A histidine on one helix of the target, a dehydratase from Betaproteobacteria, sits among side chains from the first two binding loops of a nanobody. We follow that nanobody, the binder, through rounds of mutation. Every structure and binding effect described here is computed, and none is measured.

Target sequence: MTATTPEQSPHIKYWWEDLDIGQTRDLGTISPTREEIIAFASQFDPQPFHLSDEGGKASVFGALSASGWHTCAMAMRLMVTNFLHESSSLGSPGLESLKWTKPVYPGDVLRLQHTITEKRPMSKRPDVGLVRTVWEMFNQHGDKVLHMEGYGMFRLKSPPRSAAARVAAPEGG

Starting nanobody: QLQLVESGGGLVQAGGSMRLSCAASRNIVDYYMGWHRQAPGKQRELVAKIMGTIPIYADSVKGRFTISRDNTKNTVYLQMNSLKVEDTAVYYCAALNKQLGEDFWGQGTQVTVSS

Predicted complex (target, then binder):
Amino acid sequence: MTATTPEQSPHIKYWWEDLDIGQTRDLGTISPTREEIIAFASQFDPQPFHLSDEGGKASVFGALSASGWHTCAMAMRLMVTNFLHESSSLGSPGLESLKWTKPVYPGDVLRLQHTITEKRPMSKRPDVGLVRTVWEMFNQHGDKVLHMEGYGMFRLKSPPRSAAARVAAPEGG
Amino acid sequence: QLQLVESGGGLVQAGGSMRLSCAASRNIVDYYMGWHRQAPGKQRELVAKIMGTIPIYADSVKGRFTISRDNTKNTVYLQMNSLKVEDTAVYYCAALNKQLGEDFWGQGTQVTVSS
């Protein structure tokens, strides 16, 4: 078996060049169980309102609720399974905005979508570009529960070639 | 470089089961591992991929096929149950490390499902 050419490479569907400003993508749904909420919180965010019904009832949330960080983890799982795994993603330098806009409760059905808002090449890595994405998660009632915004790094399919060509290449992050 | 060698293919009756193995020449912990298949005259298609411990499957095989990995043996498996004639194809093991730009393929193993 010979290696496939780039246009016949079945592993990567989304290179930096394939990601356009204004694209919106449905990234599927995920639903946390009570047991998953408690397990996550026991390890990573052991506050009473994330650990038991009693703690939740006594809180401003009124019921057992998921850690905000657990909501981020659920979003990340949907990002990977429905998008990033078939992209040339190299990771992210971070988030510029993160907001937990409503509590998440056991059995909520959480739908993630993303919108691409900016793209630019990286000046120090001509084979890599940045894509700014808004990630939004909604519960079964249509209420937004999570807002994340930041840059991801993606490899170019057809990077600029030489040092002379690099001088002419677009500046980026 | 990473060498991948598939085994376990052959002839099986429709409704039967078969297990494919993919032996890797070195550690596969950092790789997305997968199985693709290509029927005669058709494009190669993803069958299953495992990312860490998280599997994904093509719609046509969900509920019938299971991908797994044993990192201590540098081996990836595809358990194929309830086989159909349309599952007939050459099955290829694949390894991808996106960060290093590494994309490796095995030679393939023939699976033939007879009615």
């Amino acid at each position: 078996m010979t290696a496939t050419t780039p246009e016949q490479s079945p592993h990567i569907k989304y290179w930096w060049e394939d990601l356009d400003i204004g694209q919106t993508r449905d990234l599927g749904t995920i639903s946390p169980t009570r047991e998953e909420i408690i397990a996550f919180a026991s390890q990573f965010d052991p506050q009473p309102f994330h650990l038991s019904d009693e703690g939740g009832k006594a809180s401003v949330f009124g019921a057992l609720s998921a850690s905000g960080w657990h909501t981020c983890a659920m979003a990340m799982r949907l990002m990977v399974t429905n998008f990033l795994h078939e992209s040339s993603s190299l990771g992210s330098p971070g988030l510029e905005s993160l907001k937990w806009t409503k509590p998440v409760y056991p059995g909520d059905v959480l739908r993630l979508q993303h919108t691409i808002t900016e793209k630019r090449p990286m000046s120090k890595r001509p084979d890599v570009g940045l894509v700014r994405t808004v990630w939004e998660m909604f519960n079964q009632h249509g209420d937004k529960v999570l807002h994340m915004e930041g840059y991801g790094m993606f490899r170019l399919k057809s990077p600029p070639r030489s040092a002379a060509a690099r001088v002419a290449a677009p500046e980026g992050g | 470089q990473l060498q991948l060698v598939e085994s376990g293919g052959g002839l099986v009756q429709a409704g039967g089961s078969m297990r494919l193995s993919c032996a890797a020449s070195r550690n596969i912990v950092d790789y997305y591992m997968g199985w693709h298949r290509q029927a005669p005259g058709k494009q190669r298609e993803l069958v299953a991929k495992i990312m860490g411990t998280i599997p994904i499957y093509a719609d046509s095989v969900k509920g019938r096929f299971t991908i797994s990995r044993d990192n201590t043996k540098n081996t990836v498996y595809l358990q194929m149950n309830s086989l159909k004639v349309e599952d007939t194809a050459v099955y290829y093991c694949a390894a991808l490390n996106k960060q290093l730009g590494e994309d490796f393929w095995g030679q393939g193993t023939q699976v033939t499902v007879s009615s």

Numbering is sequential along each chain, with no antibody scheme applied. The histidine is target H85. Binder Y32 in CDR1 and M51 and I56 in CDR2 rest against it, while binder K49 hydrogen bonds to it and binder I54 leans on target R77.

Another target histidine, H11, lies in a loop near the N-terminus and meets binder L96 and D103 from CDR3 and H36 and W105 from the framework. Binder K98 and Q99, also in CDR3, use their backbones to hydrogen bond to R155 on a target strand. Each round is compared with the parent sequence, the best design up to that point.

## Round 1: L96M and D103K

Together, L96M and D103K give a large predicted loss. In the parent, binder L96 rests on target H11, and binder D103 hydrogen bonds to target S9 and H11. The variant cannot be placed reliably. Lysine reverses the charge and cannot accept hydrogen bonds as aspartate does, a plausible cause, though L96M may contribute. Neither mutation is kept.

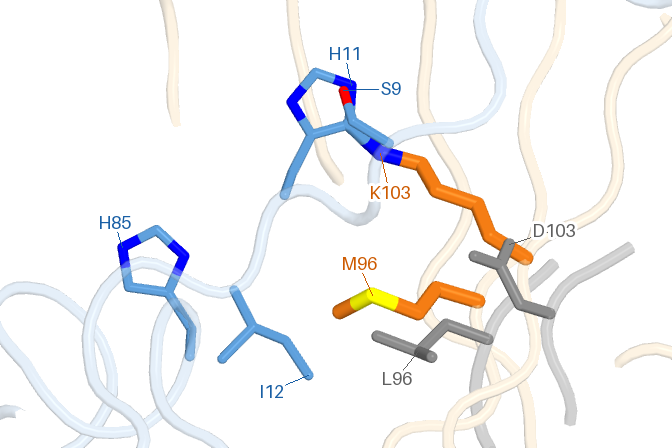
D103K and L96M, with old side chains in gray, new ones in orange, and target S9, H11, I12 and H85 in blue. Dashes in these pictures mark polar contacts in a single prediction; the text follows the consensus of the predictions, so the two can differ.

## Round 2: L96F

L96F is computed to be favorable. Leucine contacts target H11, whereas phenylalanine reaches both H11 and I12. The broader aromatic side chain probably covers this loop better. Elsewhere, binder K98 trades a hydrogen bond to the backbone of target S87 for contact with S89. L96F enters the parent sequence.

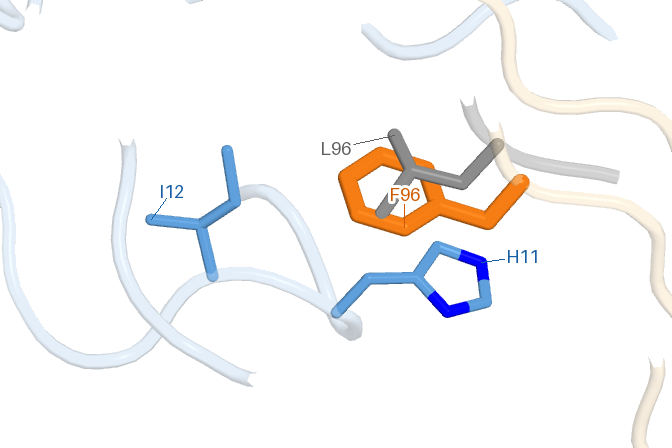
L96F beside target H11 and I12.

## Round 3: I54R, A94Y and F96Y

The combination of I54R, A94Y and F96Y is predicted to be strongly deleterious and is dropped. In the parent, binder I54 lies against target R77, binder A94 grazes target H11, and binder F96 covers target H11 and I12. No dependable pose emerges afterward. Repulsion between the arginines and crowding near H11 are both possible explanations.

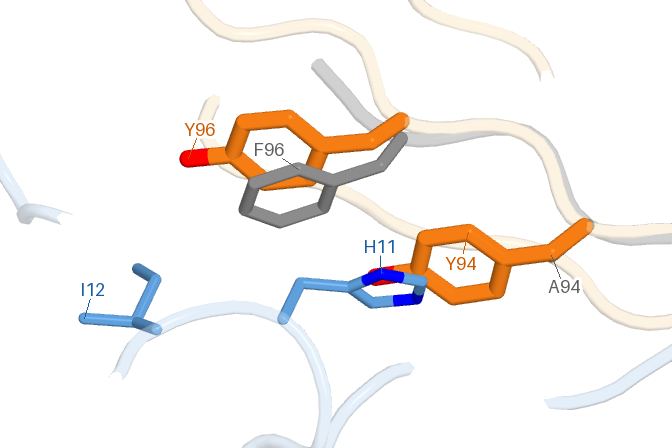
F96Y and A94Y laid onto the earlier design's pose, with target H11 and I12.

## Round 4: M51I, Q99M and G101A

M51I, Q99M and G101A together are predicted to be neutral, so the parent stays. Binder I51 keeps methionine's contact with target H85 but loses T81. Binder M99 retains the backbone hydrogen bond to target R155 and adds L90, while binder A101 reaches target P6, where glycine has no steady partner. Binder K98 loses its bond to R155, and binder W105 leaves target H11. These changes may cancel.

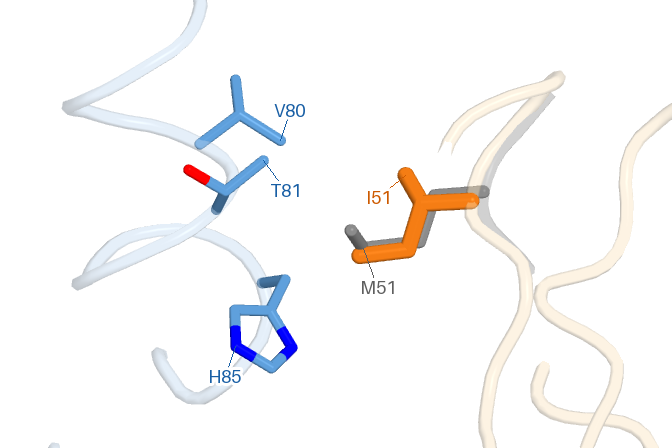
M51I with target V80, T81 and H85.

## Round 5: Y32I and D103L

Pairing Y32I with D103L is computed to be highly unfavorable, and neither is retained. The binder gives up an aromatic ring against target H85 and a carboxylate that hydrogen bonds to target H11, a bond leucine's side chain cannot form. The new pose is uncertain, and either mutation could be responsible.

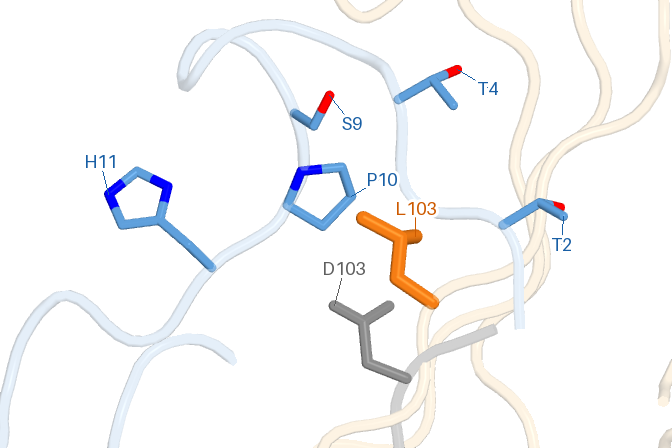
D103L near target T2, T4, S9, P10 and H11.

## Round 6: I54Y, K98S and Q99M

A large predicted loss follows from I54Y, K98S and Q99M, leaving the parent unchanged. Beforehand, binder I54 contacts target R77, and the backbones of binder K98 and Q99 bond to target R155. K98 also touches target S89 and bonds to the L84 backbone. Serine may be too short for that reach, but there is no trustworthy pose to confirm it.

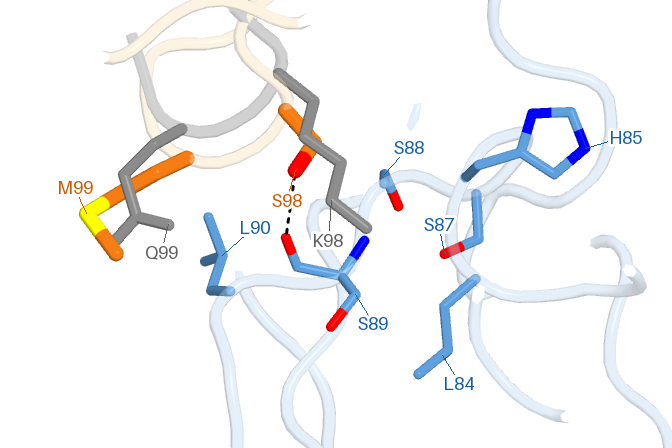
K98S and Q99M with target L84, H85 and S87 through L90.

## Round 7: I56H and K98I

I56H with K98I is predicted to be severely deleterious and is set aside. Histidine puts a polar ring where binder I56 meets target H85. Isoleucine at binder position 98 has no side-chain donor to replace lysine's bond to the backbone of target L84. Either could matter, and the variant's placement is unresolved.

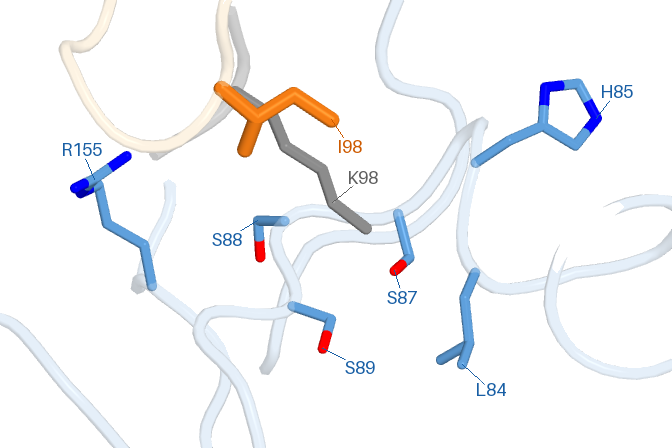
K98I laid onto the earlier design's pose, with target L84, H85, S87 through S89, and R155.

## Round 8: Y32T

Y32T alone brings a predicted loss. Tyrosine lies against target H85, but the smaller threonine finds no steady contact. The binder shifts, with its K49 gaining contacts at H85 and its K98 bonding to the target S87 backbone, while its W105 leaves target H11. The ring at position 32 appears to help seat the binder, and the parent keeps it.

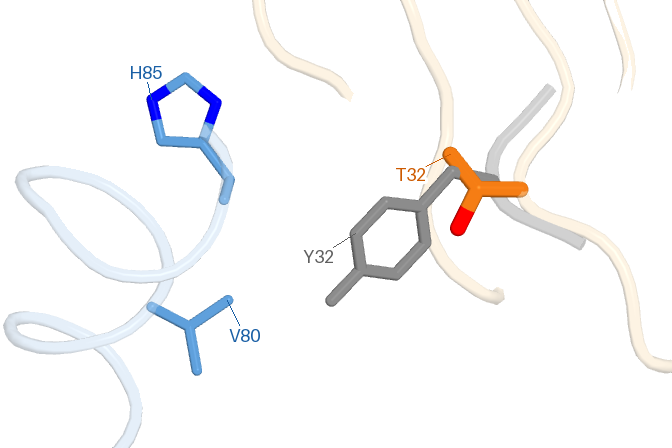
Y32T with target V80 and H85.

## Round 9: Q99M

On its own, Q99M is predicted to be neutral and is not adopted. The hydrogen bond to target R155 survives, as expected for a bond made by the binder's backbone. Methionine adds contact with target L90, while binder K98 loses touch with target S89. An added hydrophobic contact need not improve the whole interface.

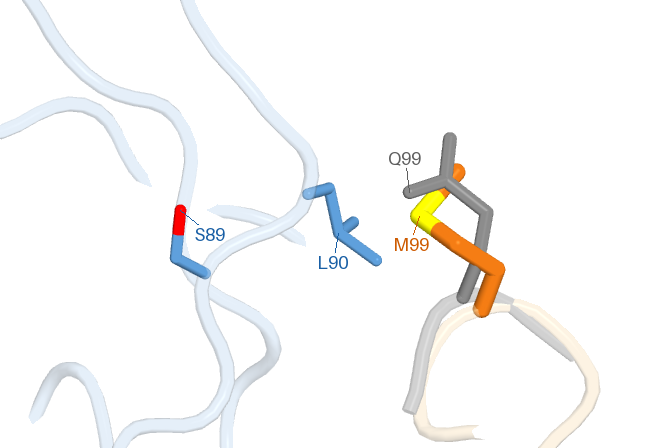
Q99M beside target S89 and L90.

## Round 10: F96Q and K98W

F96Q plus K98W is computed to be very unfavorable, and the parent stands. These mutations remove the binder's ring over target H11 and I12 and the amine that bonds to the target L84 backbone. Lost packing or the bulk of tryptophan could explain the result, though no reliable complex is predicted.

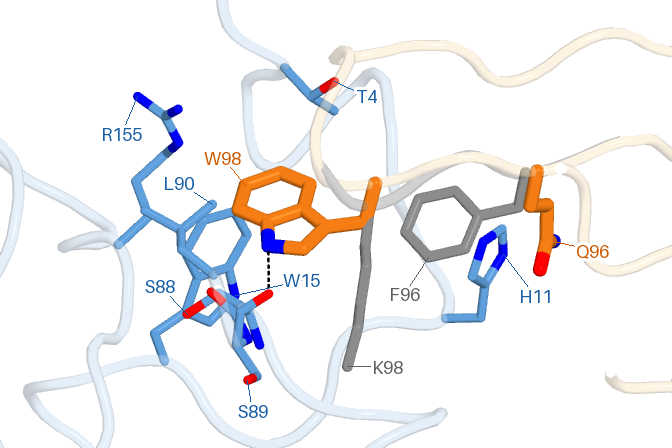
K98W and F96Q with target T4, H11, W15, S88 through L90, and R155.

## Round 11: K49L, D103Q and F104L

K49L, D103Q and F104L produce a large predicted loss and are discarded. In the parent, binder K49 and D103 hydrogen bond to target H85 and H11 respectively, while binder F104 has no steady partner. Suspicion therefore falls on the two lost charged groups, although the variant's own contacts cannot be established.

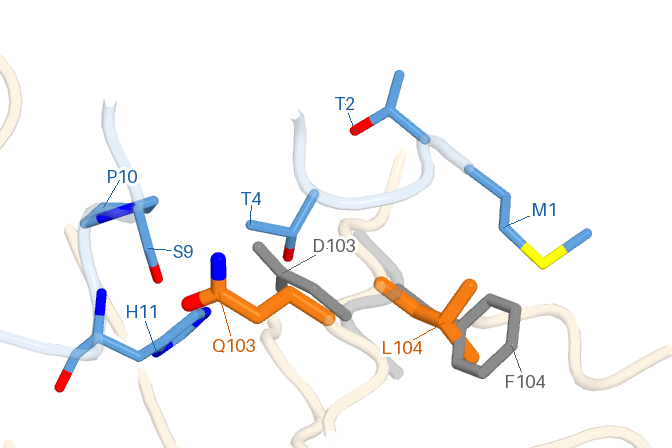
D103Q and F104L laid onto the earlier design's pose, with target M1, T2, T4 and S9 through H11.

## Round 12: Y32P, I54Y and D103Y

Combining Y32P, I54Y and D103Y is predicted to be strongly deleterious, so none carries forward. The original side chains meet target H85, R77 and H11 respectively. Proline may distort CDR1, and the tyrosines may fit poorly, but without a credible pose these effects cannot be separated.

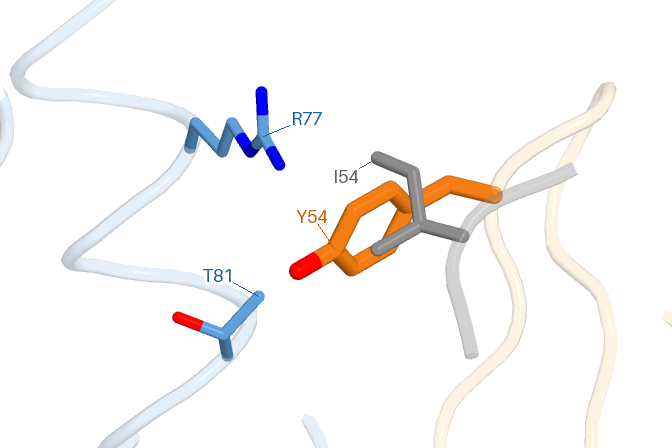
I54Y near target R77 and T81.

## Round 13: A94N, Q99R and F104Y

A94N, Q99R and F104Y yield a predicted gain, and all three join the parent sequence. Binder N94 only brushes target H11, as alanine does. Binder R99 loses the backbone bond to target R155 and merely grazes L90 and R155. Neither ring at binder position 104 has a steady contact. Binder K98 regains its bond to the target S87 backbone, but the contacts do not clearly explain the gain.

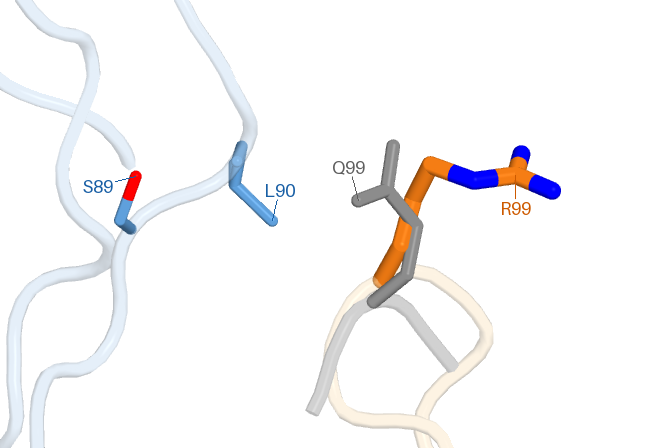
Q99R beside target S89 and L90.

## Round 14: Y32F, K49D and F96A

The set Y32F, K49D and F96A is computed to be highly unfavorable and is not kept. Binder position 32 retains a ring that could meet target H85, but position 49, a hydrogen bond partner of H85, reverses its charge. Alanine removes the ring covering target H11 and I12. The latter two mutations seem likelier causes, although the pose is uncertain.

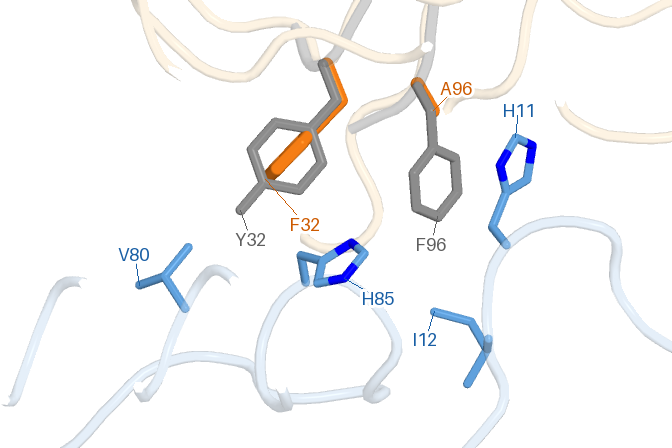
Y32F and F96A laid onto the earlier design's pose, with target H11, I12, V80 and H85.

## Round 15: K98Q

K98Q leaves predicted binding about the same, and lysine stays. Lysine hydrogen bonds to the backbone of target L84 and S87. Glutamine instead bonds to the S89 backbone and touches target I12 and S88, and it keeps the backbone link to R155 while adding a side-chain bond there. One long polar residue can apparently replace another by finding different partners.

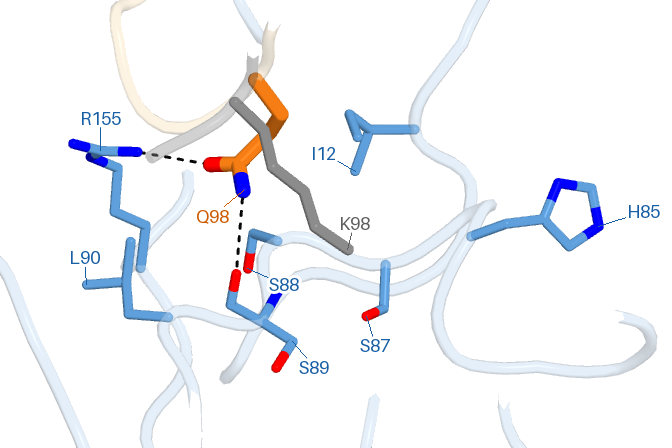
K98Q with target I12, H85, S87 through L90, and R155.

## Round 16: Y32Q, K49G and I56T

With Y32Q, K49G and I56T, the predicted loss is large and the parent is retained. All three original binder residues contact target H85, and I56 also meets target T81. The variant settles into no convincing pose, plausibly because so much of the surface around H85 is removed at once.

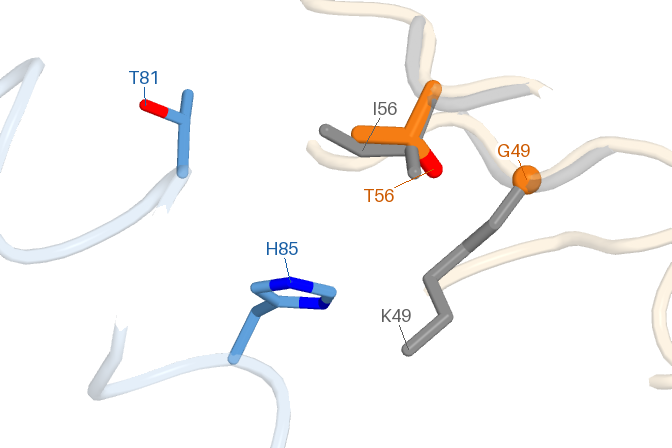
I56T and K49G laid onto the earlier design's pose, with target T81 and H85.

## Round 17: R99M and G101M

R99M with G101M is predicted to be beneficial, and both enter the parent sequence. Binder M99 restores the backbone bond to target R155 that R99 lacks. Where glycine has no steady contact, binder M101 lies against target W15 and forms a backbone-to-backbone hydrogen bond with target T4.

The pose shifts, and binder D103 now touches T4 and pairs its backbone with that of target T2, while binder K98 loses its bond to R155. Engaging the target's N-terminal segment may explain the gain, but neither mutation is tested alone in this parent.

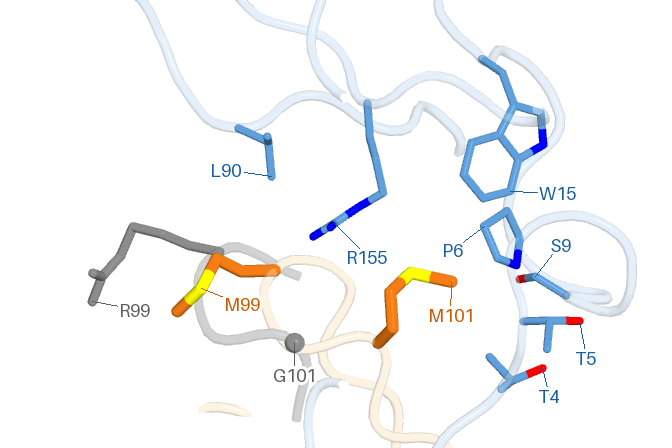
G101M and R99M with target T4 through P6, S9, W15, L90 and R155.

## Round 18: F96T and D103N

F96T and D103N together are computed to be strongly unfavorable and are not adopted. In a shifted pose, binder position 96 exchanges target H11 and I12 for P10. Binder position 103 leaves target T2, T4 and H11 for E7, S9 and P10. Binder M51, I56 and M101 also lose contacts with target V80, H85 and T4 respectively. The new contacts apparently fail to compensate.

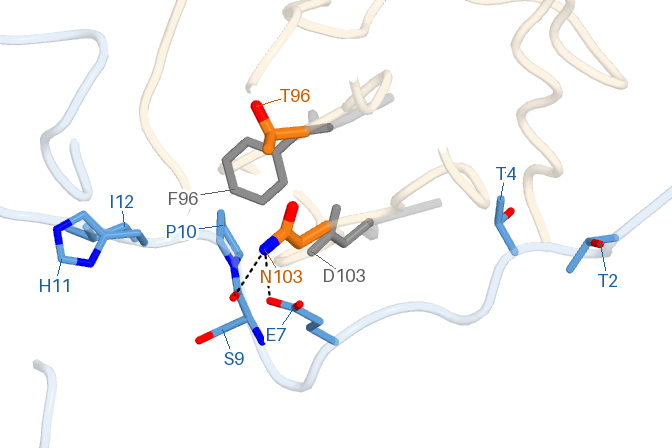
D103N and F96T with target T2, T4, E7 and S9 through I12.

## What the predictions favor

The best design is the round 17 variant, which carries A94N, L96F, Q99M, G101M and F104Y relative to the start. Its predicted binding is far better, and its interface is modelled with confidence.

Final nanobody: QLQLVESGGGLVQAGGSMRLSCAASRNIVDYYMGWHRQAPGKQRELVAKIMGTIPIYADSVKGRFTISRDNTKNTVYLQMNSLKVEDTAVYYCNAFNKMLMEDYWGQGTQVTVSS

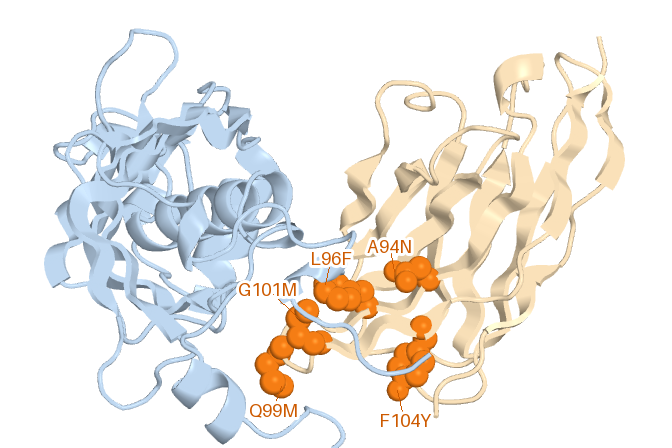
The whole final complex, with the target in pale blue, the binder in pale orange and side chains that differ from the start as orange spheres.

The predictions favor a binder that holds both target histidines. Around target H85, that means an aromatic ring at binder position 32, where threonine is a predicted loss. The best design also keeps a hydrogen-bonding K49 and hydrophobic M51, I54 and I56 along the same helix, though their separate contributions are untested.

At target H11 and I12, phenylalanine is favored over leucine at binder position 96, with binder D103 and W105 also meeting H11. Every variant that replaces D103 shows a large predicted loss, although each carries other mutations.

Binder position 98 suits a long hydrogen bond donor, lysine or glutamine, facing the target backbone between L84 and S89. Position 99 is more permissive. Binder M101 and Y104 extend the interface to target W15 and the N-terminus, though both arrive within groups of mutations.

The predictions argue against shrinking the rings at binder positions 32 and 96. With less certainty about individual causes, they also disfavor removing the charges at 49 and 103, putting short or hydrophobic side chains at 98, and stripping away several partners of target H85 at once.